# Shaping a minibinder against quinol monooxygenase

The target was quinol monooxygenase, or possibly one domain of the enzyme. Its binding site combined helices, strands and loops, with nonpolar side chains lying among a few polar ones.

Target sequence: MSDSVVAVVTFRPLPGRGPEVVELLAPIIAGVHEEPGCLLYALNEASDGSFWFVEKWATAADAERHSRSSPALPVLAERLSPLLEGVPVIVQGVAHPLGDPVKGAL

Starting minibinder sequence: GVLTIDELRAMLFMAQYMSPEEILEALPKLKESLEQAKKKGKITKLYVKLGKEIADQMKKTIKEEPNISEEMKKELDKRLKEVDKAIKEAQ

Structure prediction before any mutation:
């Protein structure tokens, strides 16, 4: 069995554009949830106005398919990128579920 | 033609996800855009900065790709050098 993949994707909206980002992402996120192997795709906002997704994909192949072929990516490139400072920073890795199997795992 | 600032931002976003073949196709478009923007007097500091960032991200994406043929590497290198030249001339 392939191991699941976890990713964190951080980005920062231009000043004052956070509400537009949330509104834009709502239907996009709903679409990503329908992609094969998507176990988590969750948007979070920090107090300084930065955002991050926490993502979980059932297999490396599912994560790769998302990053290569997701219909969300062209939409994000066209509609999200003009609202951002810079580009998203992606950190992807393998989970180390430790301790309680529910609390210690994504 | 001349890509807009928003189109450059979109290209920069996508450069993280592009295959080598997609990068190969995108590099002439970026080169032409820089050359045409300079010719038309539409070059700004932001335009040049985005062009540099796109080229740098594409180089990173290529380095992370495990199975690029020798022929593809040669053509990618050629087109990256052409973009680097266009960026330098636009400054």
């Amino acid at each position: 069995m392939s191991d699941s993949v976890v990713a964190v994707v951080t980005f920062r909206p231009l000043p004052g554009r956070g509400p537009e980002v949330v509104e834009l992402l709502a239907p996009i996120i709903a679409g990503v949830h329908e992609e094969p192997g998507c176990l988590l795709y969750a948007l979070n906002e920090a107090s300084d106005g930065s955002f991050w997704f926490v993502e979980k994909w059932a297999t490396a192949a599912d994560a790769e398919r998302h990053s290569r072929s997701s219909p969300a990516l062209p939409v994000l490139a066209e509609r999200l990128s003009p609202l951002l400072e810079g580009v998203p920073v992606i950190v992807q890795g393998v989970a180390h579920p430790l301790g309680d199997p529910v609390k210690g795992a994504l | 033609g001349v890509l807009t600032i928003d189109e450059l931002r979109a290209m920069l976003f996508m450069a993280q996800y592009m295959s080598p073949e997609e990068i190969l196709e995108a590099l002439p478009k970026l080169k032409e855009s820089l050359e045409q923007a300079k010719k038309k007097g539409k070059i700004t500091k932001l335009y040049v900065k985005l062009g540099k960032e796109i080229a740098d991200q594409m180089k990173k994406t290529i380095k992370e790709e495990p199975n690029i043929s020798e022929e593809m590497k040669k053509e990618l290198d050629k087109r990256l050098k052409e973009v680097d030249k266009a960026i330098k001339e636009a400054q």

The site included target residues S67, R68, L73, L76, A77, L80, S81 and P82 in helices, V89 and I90 in strands, and L14, L84, G86, V87 and P88 in loops. All structures and binding effects described here were inferred by computation, not observed in experiments. Each design was made by mutating the best binder so far, called the template, and was compared with it.

## 1. Positions 6 and 10

The first design changed D to P at position 6 and A to L at position 10, both in the binder's first helix. D6 had rested against target P82, and A10 against target A77.

This design was expected to be a much weaker binder and was set aside. It could not be placed reliably on the target. Proline may have disturbed the helix, or leucine may have crowded a space suited to alanine.

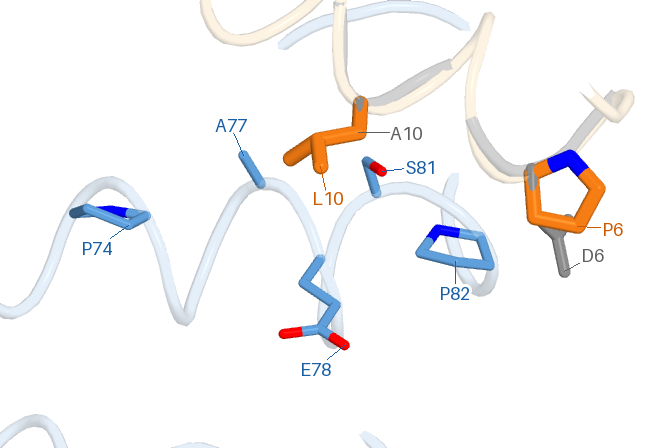
D to P at position 6 and A to L at position 10, overlaid on the template's pose near target A77 and P82, with old side chains gray, new ones orange and target residues blue. Throughout, dashed lines are the polar contacts of just the one model drawn; the text follows the consensus of the predictions, so the two can differ.

## 2. Position 16

The mutation was Q to N at position 16, in the first helix, where glutamine had hydrogen-bonded to the backbone of target P88.

A stronger binder was expected, and this became the template. N16 kept the hydrogen bond and also met target I90. Binder R9 gained contact with target S81 and a hydrogen bond to the L84 backbone, while binder L12 reached target G86. The shorter amide probably let the helix settle closer.

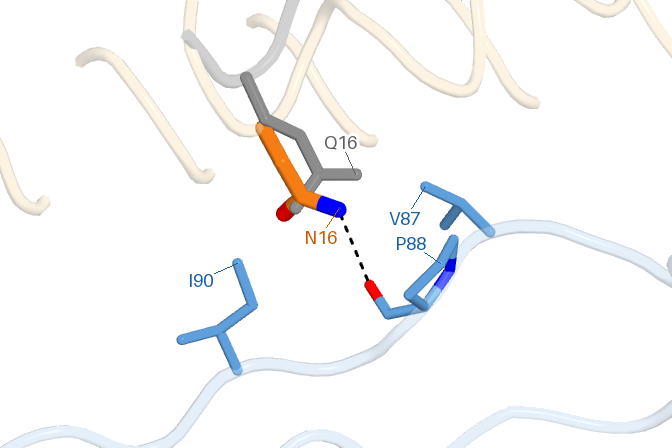
Q to N at position 16, with target V87, P88 and I90.

## 3. Positions 6 and 9

This design paired D to L at position 6 with R to H at position 9. D6 had only grazed target P82, whereas R9 had touched target S81 and hydrogen-bonded to the L84 backbone.

The pair was expected to give a much weaker binder and was dropped. No dependable binding geometry emerged. Histidine may have been too short to replace arginine's hydrogen bond, although the leucine could also have contributed.

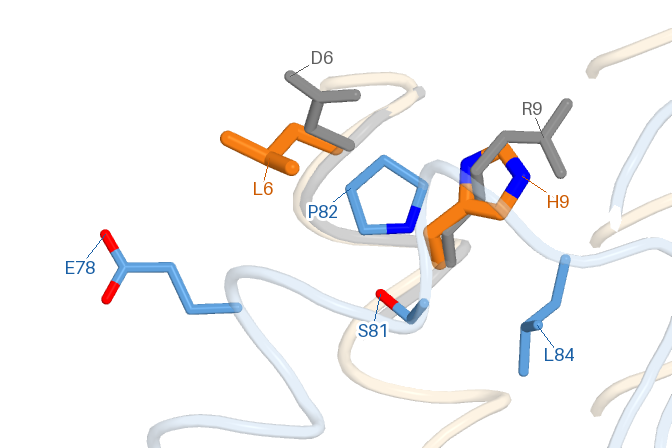
D to L at position 6 and R to H at position 9, overlaid on the template's pose near target S81, P82 and L84.

## 4. Positions 6 and 19

The mutations were D to N at position 6 and S to Q at position 19, in the loop after the first helix. The old residues had merely brushed target P82 and R68, respectively.

Expected to be a stronger binder, this design became the template. N6 packed against P82, and Q19 lay against R68 and hydrogen-bonded to it. A neutral amide may have suited the proline ring better than a charge did, and glutamine offered more reach than serine. Their separate effects were unknown.

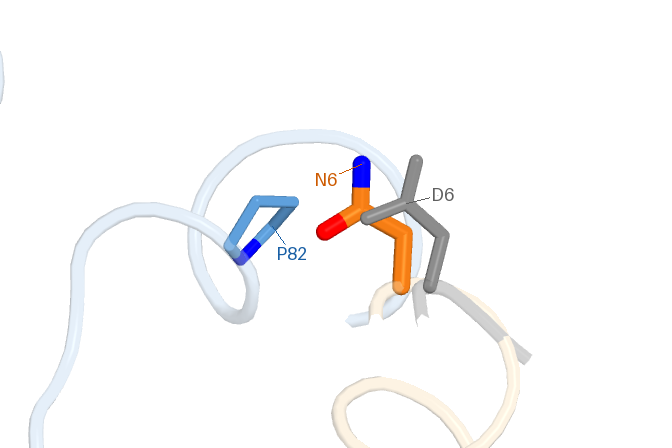
D to N at position 6, with target P82.

## 5. Positions 9, 12 and 13

Three mutations altered the first helix: R to Q at position 9, L to F at position 12 and F to L at position 13. On the target, R9 had contacted S81, P82 and the L84 backbone, L12 had covered G86 and V87, and F13 had nestled among L76, A77, S81 and P88.

The result was expected to be a far weaker binder and was discarded. Its position on the target was uncertain. Moving the aromatic bulk by one residue may have spoiled the fit, as may shortening the arginine.

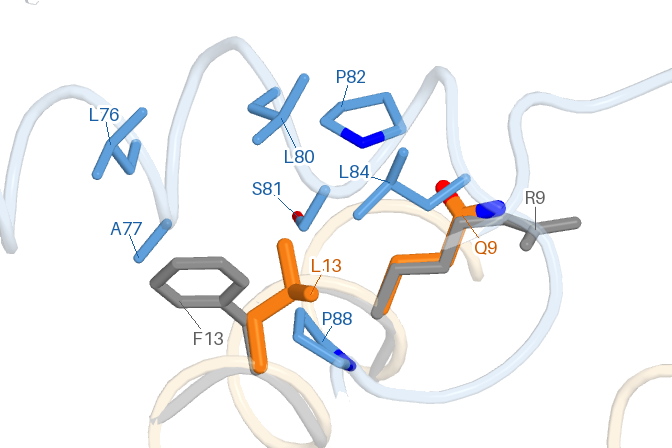
R to Q at position 9 and F to L at position 13, overlaid on the template's pose near target L76, A77, S81, L84 and P88.

## 6. Positions 57 and 75

This design combined Q to N at position 57, in the third helix, with E to Q at position 75, in the fourth. Q57 had packed against target V87, while E75 had no lasting target contact.

A much weaker binder was expected, so the template stood. N57 only skimmed V87, and Q75 made no regular contact. The reduced packing offered a possible explanation, but the pair could not establish which mutation mattered.

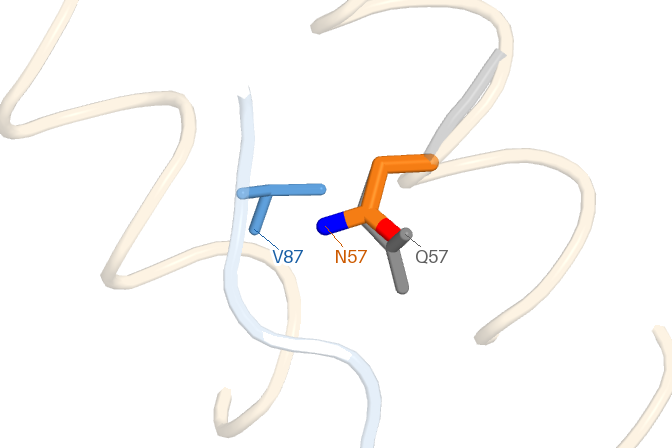
Q to N at position 57, with target V87.

## 7. Position 57

Here Q to N at position 57 was made alone, again replacing the glutamine that lay against target V87.

This too was expected to be a much weaker binder and was not kept. N57 hardly reached V87. The mutation was therefore sufficient for the predicted loss on this template, perhaps because the shorter side chain left a gap in these surroundings.

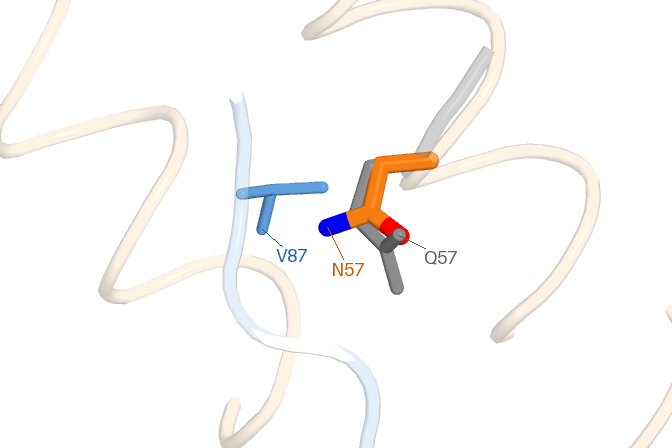
Q to N at position 57 as a single mutation, with target V87.

## 8. Position 12

The mutation was L to A at position 12. Leucine had covered the target loop at G86 and V87.

The design was expected to be a weaker binder, and leucine was retained. A12 lost G86 and scarcely met V87. A methyl group probably buried too little of this nonpolar surface.

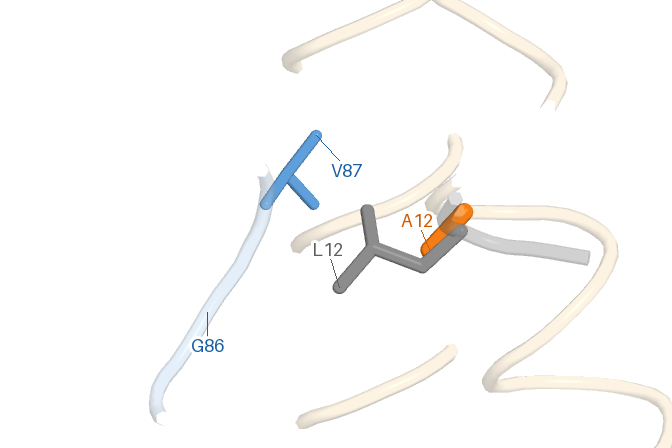
L to A at position 12, with target G86 and V87.

## 9. Positions 13 and 57

F to Y at position 13 accompanied Q to R at position 57. F13 had sat among target L76, A77, S81 and P88, and Q57 against target V87.

Together they were expected to make a much weaker binder, and neither was adopted. Y13 kept those neighbors and added target L80, but R57 only grazed V87. Binder R9 lost its hydrogen bond to target L84, and binder L12 lost target G86. A hydroxyl in a largely nonpolar pocket, or a long charged side chain beside valine, may have shifted the binder.

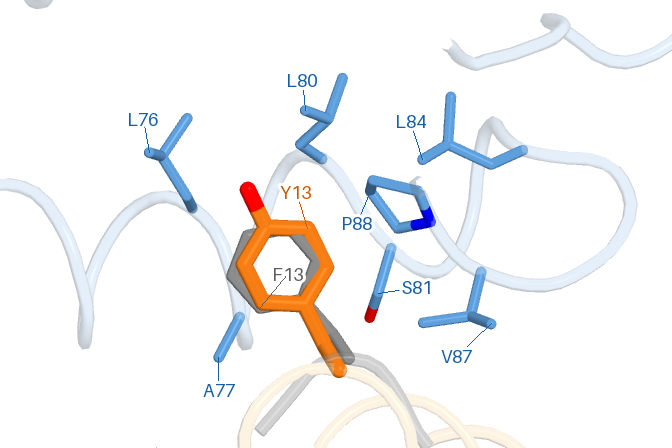
F to Y at position 13, with target L76, A77, L80, S81 and P88.

## 10. Position 48

This design changed V to I at position 48, a third-helix residue with no persistent target contact.

It was expected to be about as strong a binder as the template, which stayed in place. I48 also made no lasting contact, so the extra carbon apparently had little bearing on the interface.

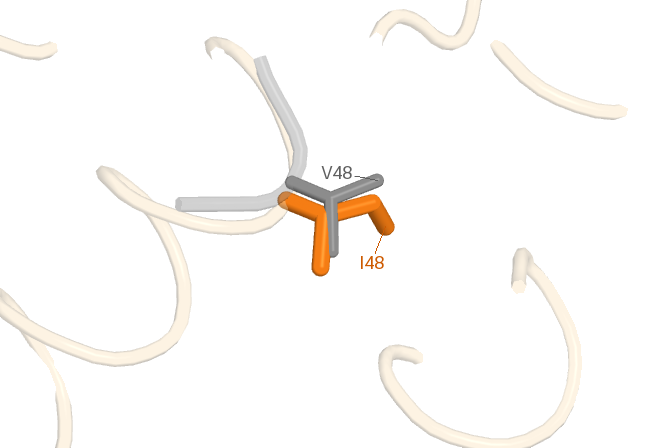
V to I at position 48, with no target residue close enough to be drawn.

## 11. Positions 6, 9 and 17

The mutations were N to Q at position 6, R to K at position 9 and Y to Q at position 17. On the target, N6 had met P82, R9 had engaged S81, P82 and the L84 backbone, and Y17 had spanned S67, L73 and I90.

A far weaker binder was expected, and the template remained. No trustworthy arrangement of the complex was found. Lysine preserved the charge but lacked arginine's branched hydrogen-bonding group, while glutamine lacked tyrosine's broad ring. Any of the three mutations could have contributed.

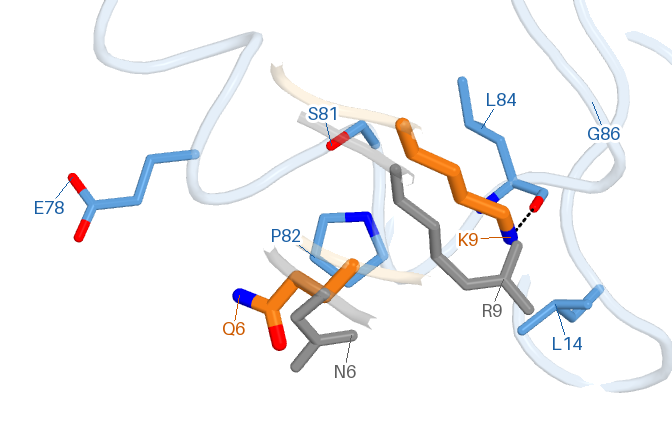
N to Q at position 6 and R to K at position 9, with target S81, P82 and L84.

## 12. Positions 15, 54 and 57

This design joined A to S at position 15, in the first helix, with I to V at position 54 and Q to N at position 57, in the third. Of the old residues, only Q57 had steadily touched the target, at V87.

The combination was expected to be a stronger binder and became the template. S15 and V54 made no regular target contact, but N57 now packed against V87, unlike in designs 6 and 7. One or both companion mutations may have adjusted the binder's helices so that asparagine could reach. The contacts alone did not explain the gain.

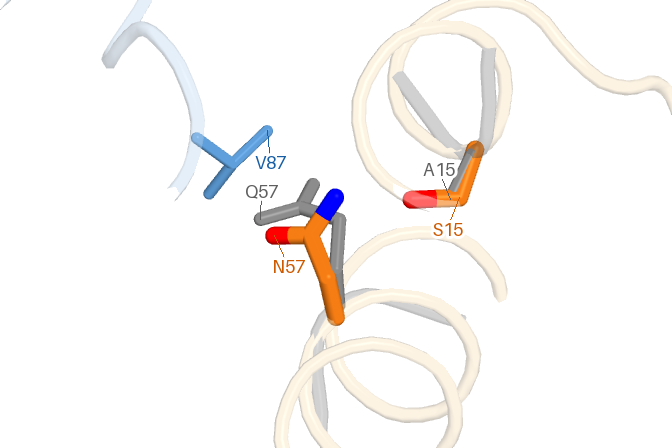
A to S at position 15 and Q to N at position 57, with target V87.

## 13. Positions 12, 13 and 14

Three neighbors changed: L to N at position 12, F to Y at position 13 and M to F at position 14. L12 had covered target G86 and V87, F13 had filled the space between target L76, A77, S81 and P88, and M14 had touched target L73 and A77.

This design was expected to be a much weaker binder and was abandoned. Its binding orientation was unresolved. Added polarity at 12 and 13, or a rigid ring replacing flexible methionine, may have disrupted the nonpolar face.

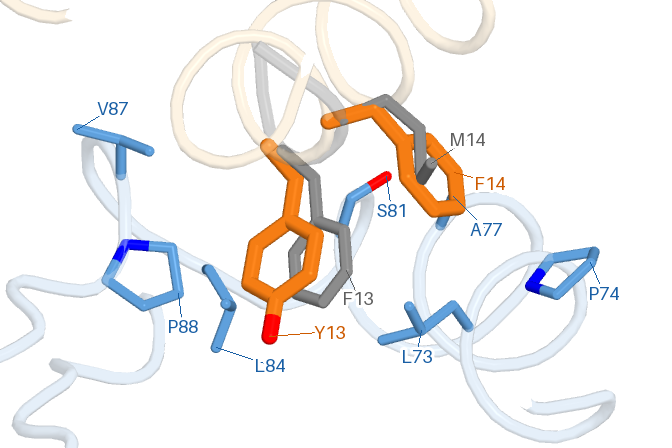
F to Y at position 13 and M to F at position 14, overlaid on the template's pose near target L73, A77, S81 and P88.

## 14. Position 60

The mutation was K to R at position 60, in the third helix, where lysine had lightly touched target V89.

Neither a stronger nor a weaker binder was expected, and lysine stayed. R60 had no steady target contact, suggesting that the original touch had contributed little.

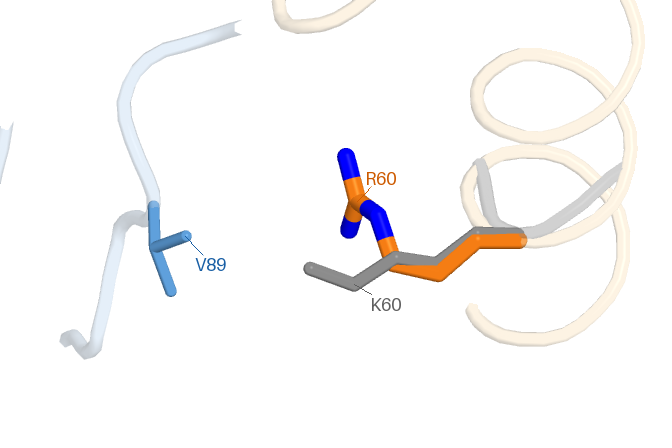
K to R at position 60, with target V89.

## 15. Positions 12, 13 and 17

This design changed L to F at position 12, F to H at position 13 and Y to S at position 17. L12 had lain over target G86 and V87, and F13 among target L76, A77, S81 and P88. Y17 had contacted target S67, L73 and I90, with a backbone hydrogen bond to target R68.

The expectation was a far weaker binder, so none was carried forward. The binder could not be positioned with confidence. Histidine and serine probably offered too little nonpolar surface, though the added bulk at 12 may also have mattered.

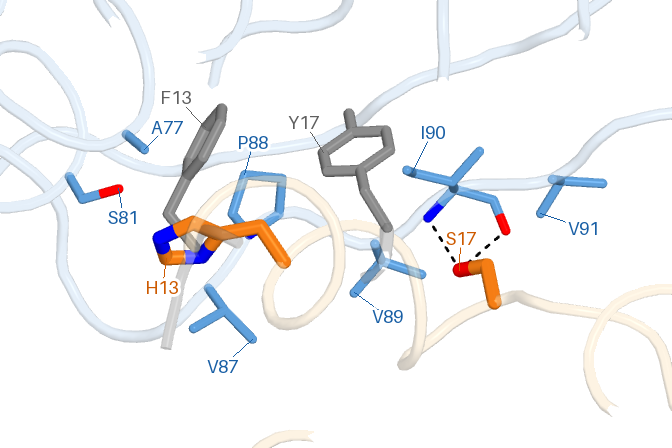
F to H at position 13 and Y to S at position 17, with target A77, S81, P88 and I90.

## 16. Position 57

The mutation was N to E at position 57, where asparagine had rested against target V87.

Glutamate was expected to give a much weaker binder and was not adopted. E57 still packed against V87, so the contacts did not explain the loss. One possibility was the cost of shielding a charged carboxylate from water beside a nonpolar residue.

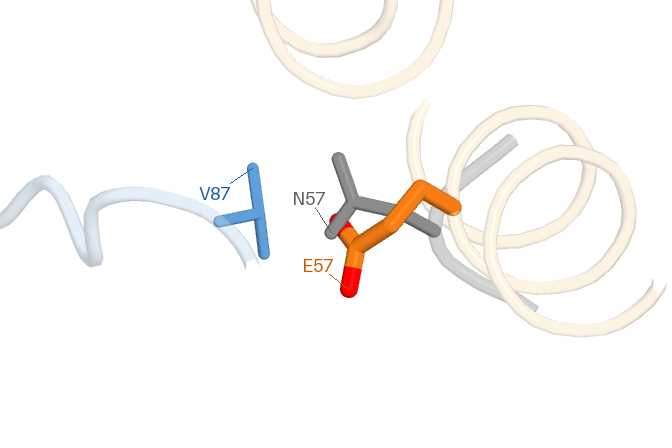
N to E at position 57, with target V87.

## 17. Positions 14 and 53

This design combined M to I at position 14 with E to I at position 53, in the third helix. M14 had packed against target L73 and A77, while E53 had grazed target G86.

It was expected to be a much weaker binder, leaving the template unchanged. No reliable complex was obtained. Branched isoleucine may have fitted poorly in methionine's place, but the mutation at 53 could equally have been responsible.

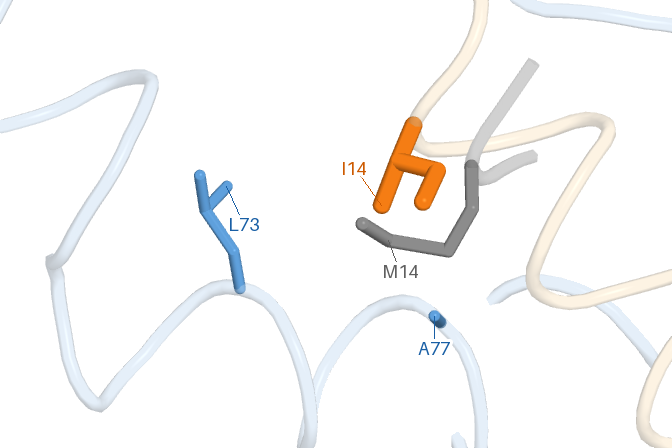
M to I at position 14, with target L73 and A77.

## The best design and what the target favored

Design 12 was the best overall. It had a confidently modelled interface and was expected to be a much stronger binder than the starting design. It carried N6, S15, N16, Q19, V54 and N57 as its mutations.

Final sequence: GVLTINELRAMLFMSNYMQPEEILEALPKLKESLEQAKKKGKITKLYVKLGKEVADNMKKTIKEEPNISEEMKKELDKRLKEVDKAIKEAQ

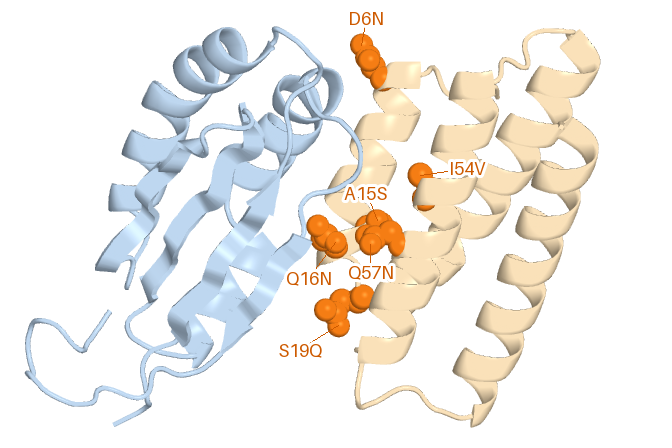
The final complex, with the target pale blue, the binder pale orange and the side chains that differ from the start as orange spheres.

The predictions favored a nonpolar face on the binder's first helix: small A10 against target A77, L12 over target G86 and V87, aromatic F13 among target L76, A77, S81 and P88, flexible M14 by target L73, and broad Y17 across target S67, L73 and I90. Only position 12 was tested alone, so the other preferences were less certain.

Around that face, they favored polar side chains of suitable length. Long R9 reached the target's L84 backbone and short N16 its P88 backbone. Neutral N6 and Q19 lay against target P82 and R68, although Q19's hydrogen bond did not persist in the final model. Beside target V87, a neutral amide suited position 57, with asparagine favored only when S15 and V54 accompanied it.

The predictions argued against shrinking L12, placing a charge at 57, replacing R9, or reshaping several residues of the nonpolar face at once. Conservative mutations at binder positions 48 and 60, which had little or no target contact, offered no predicted gain.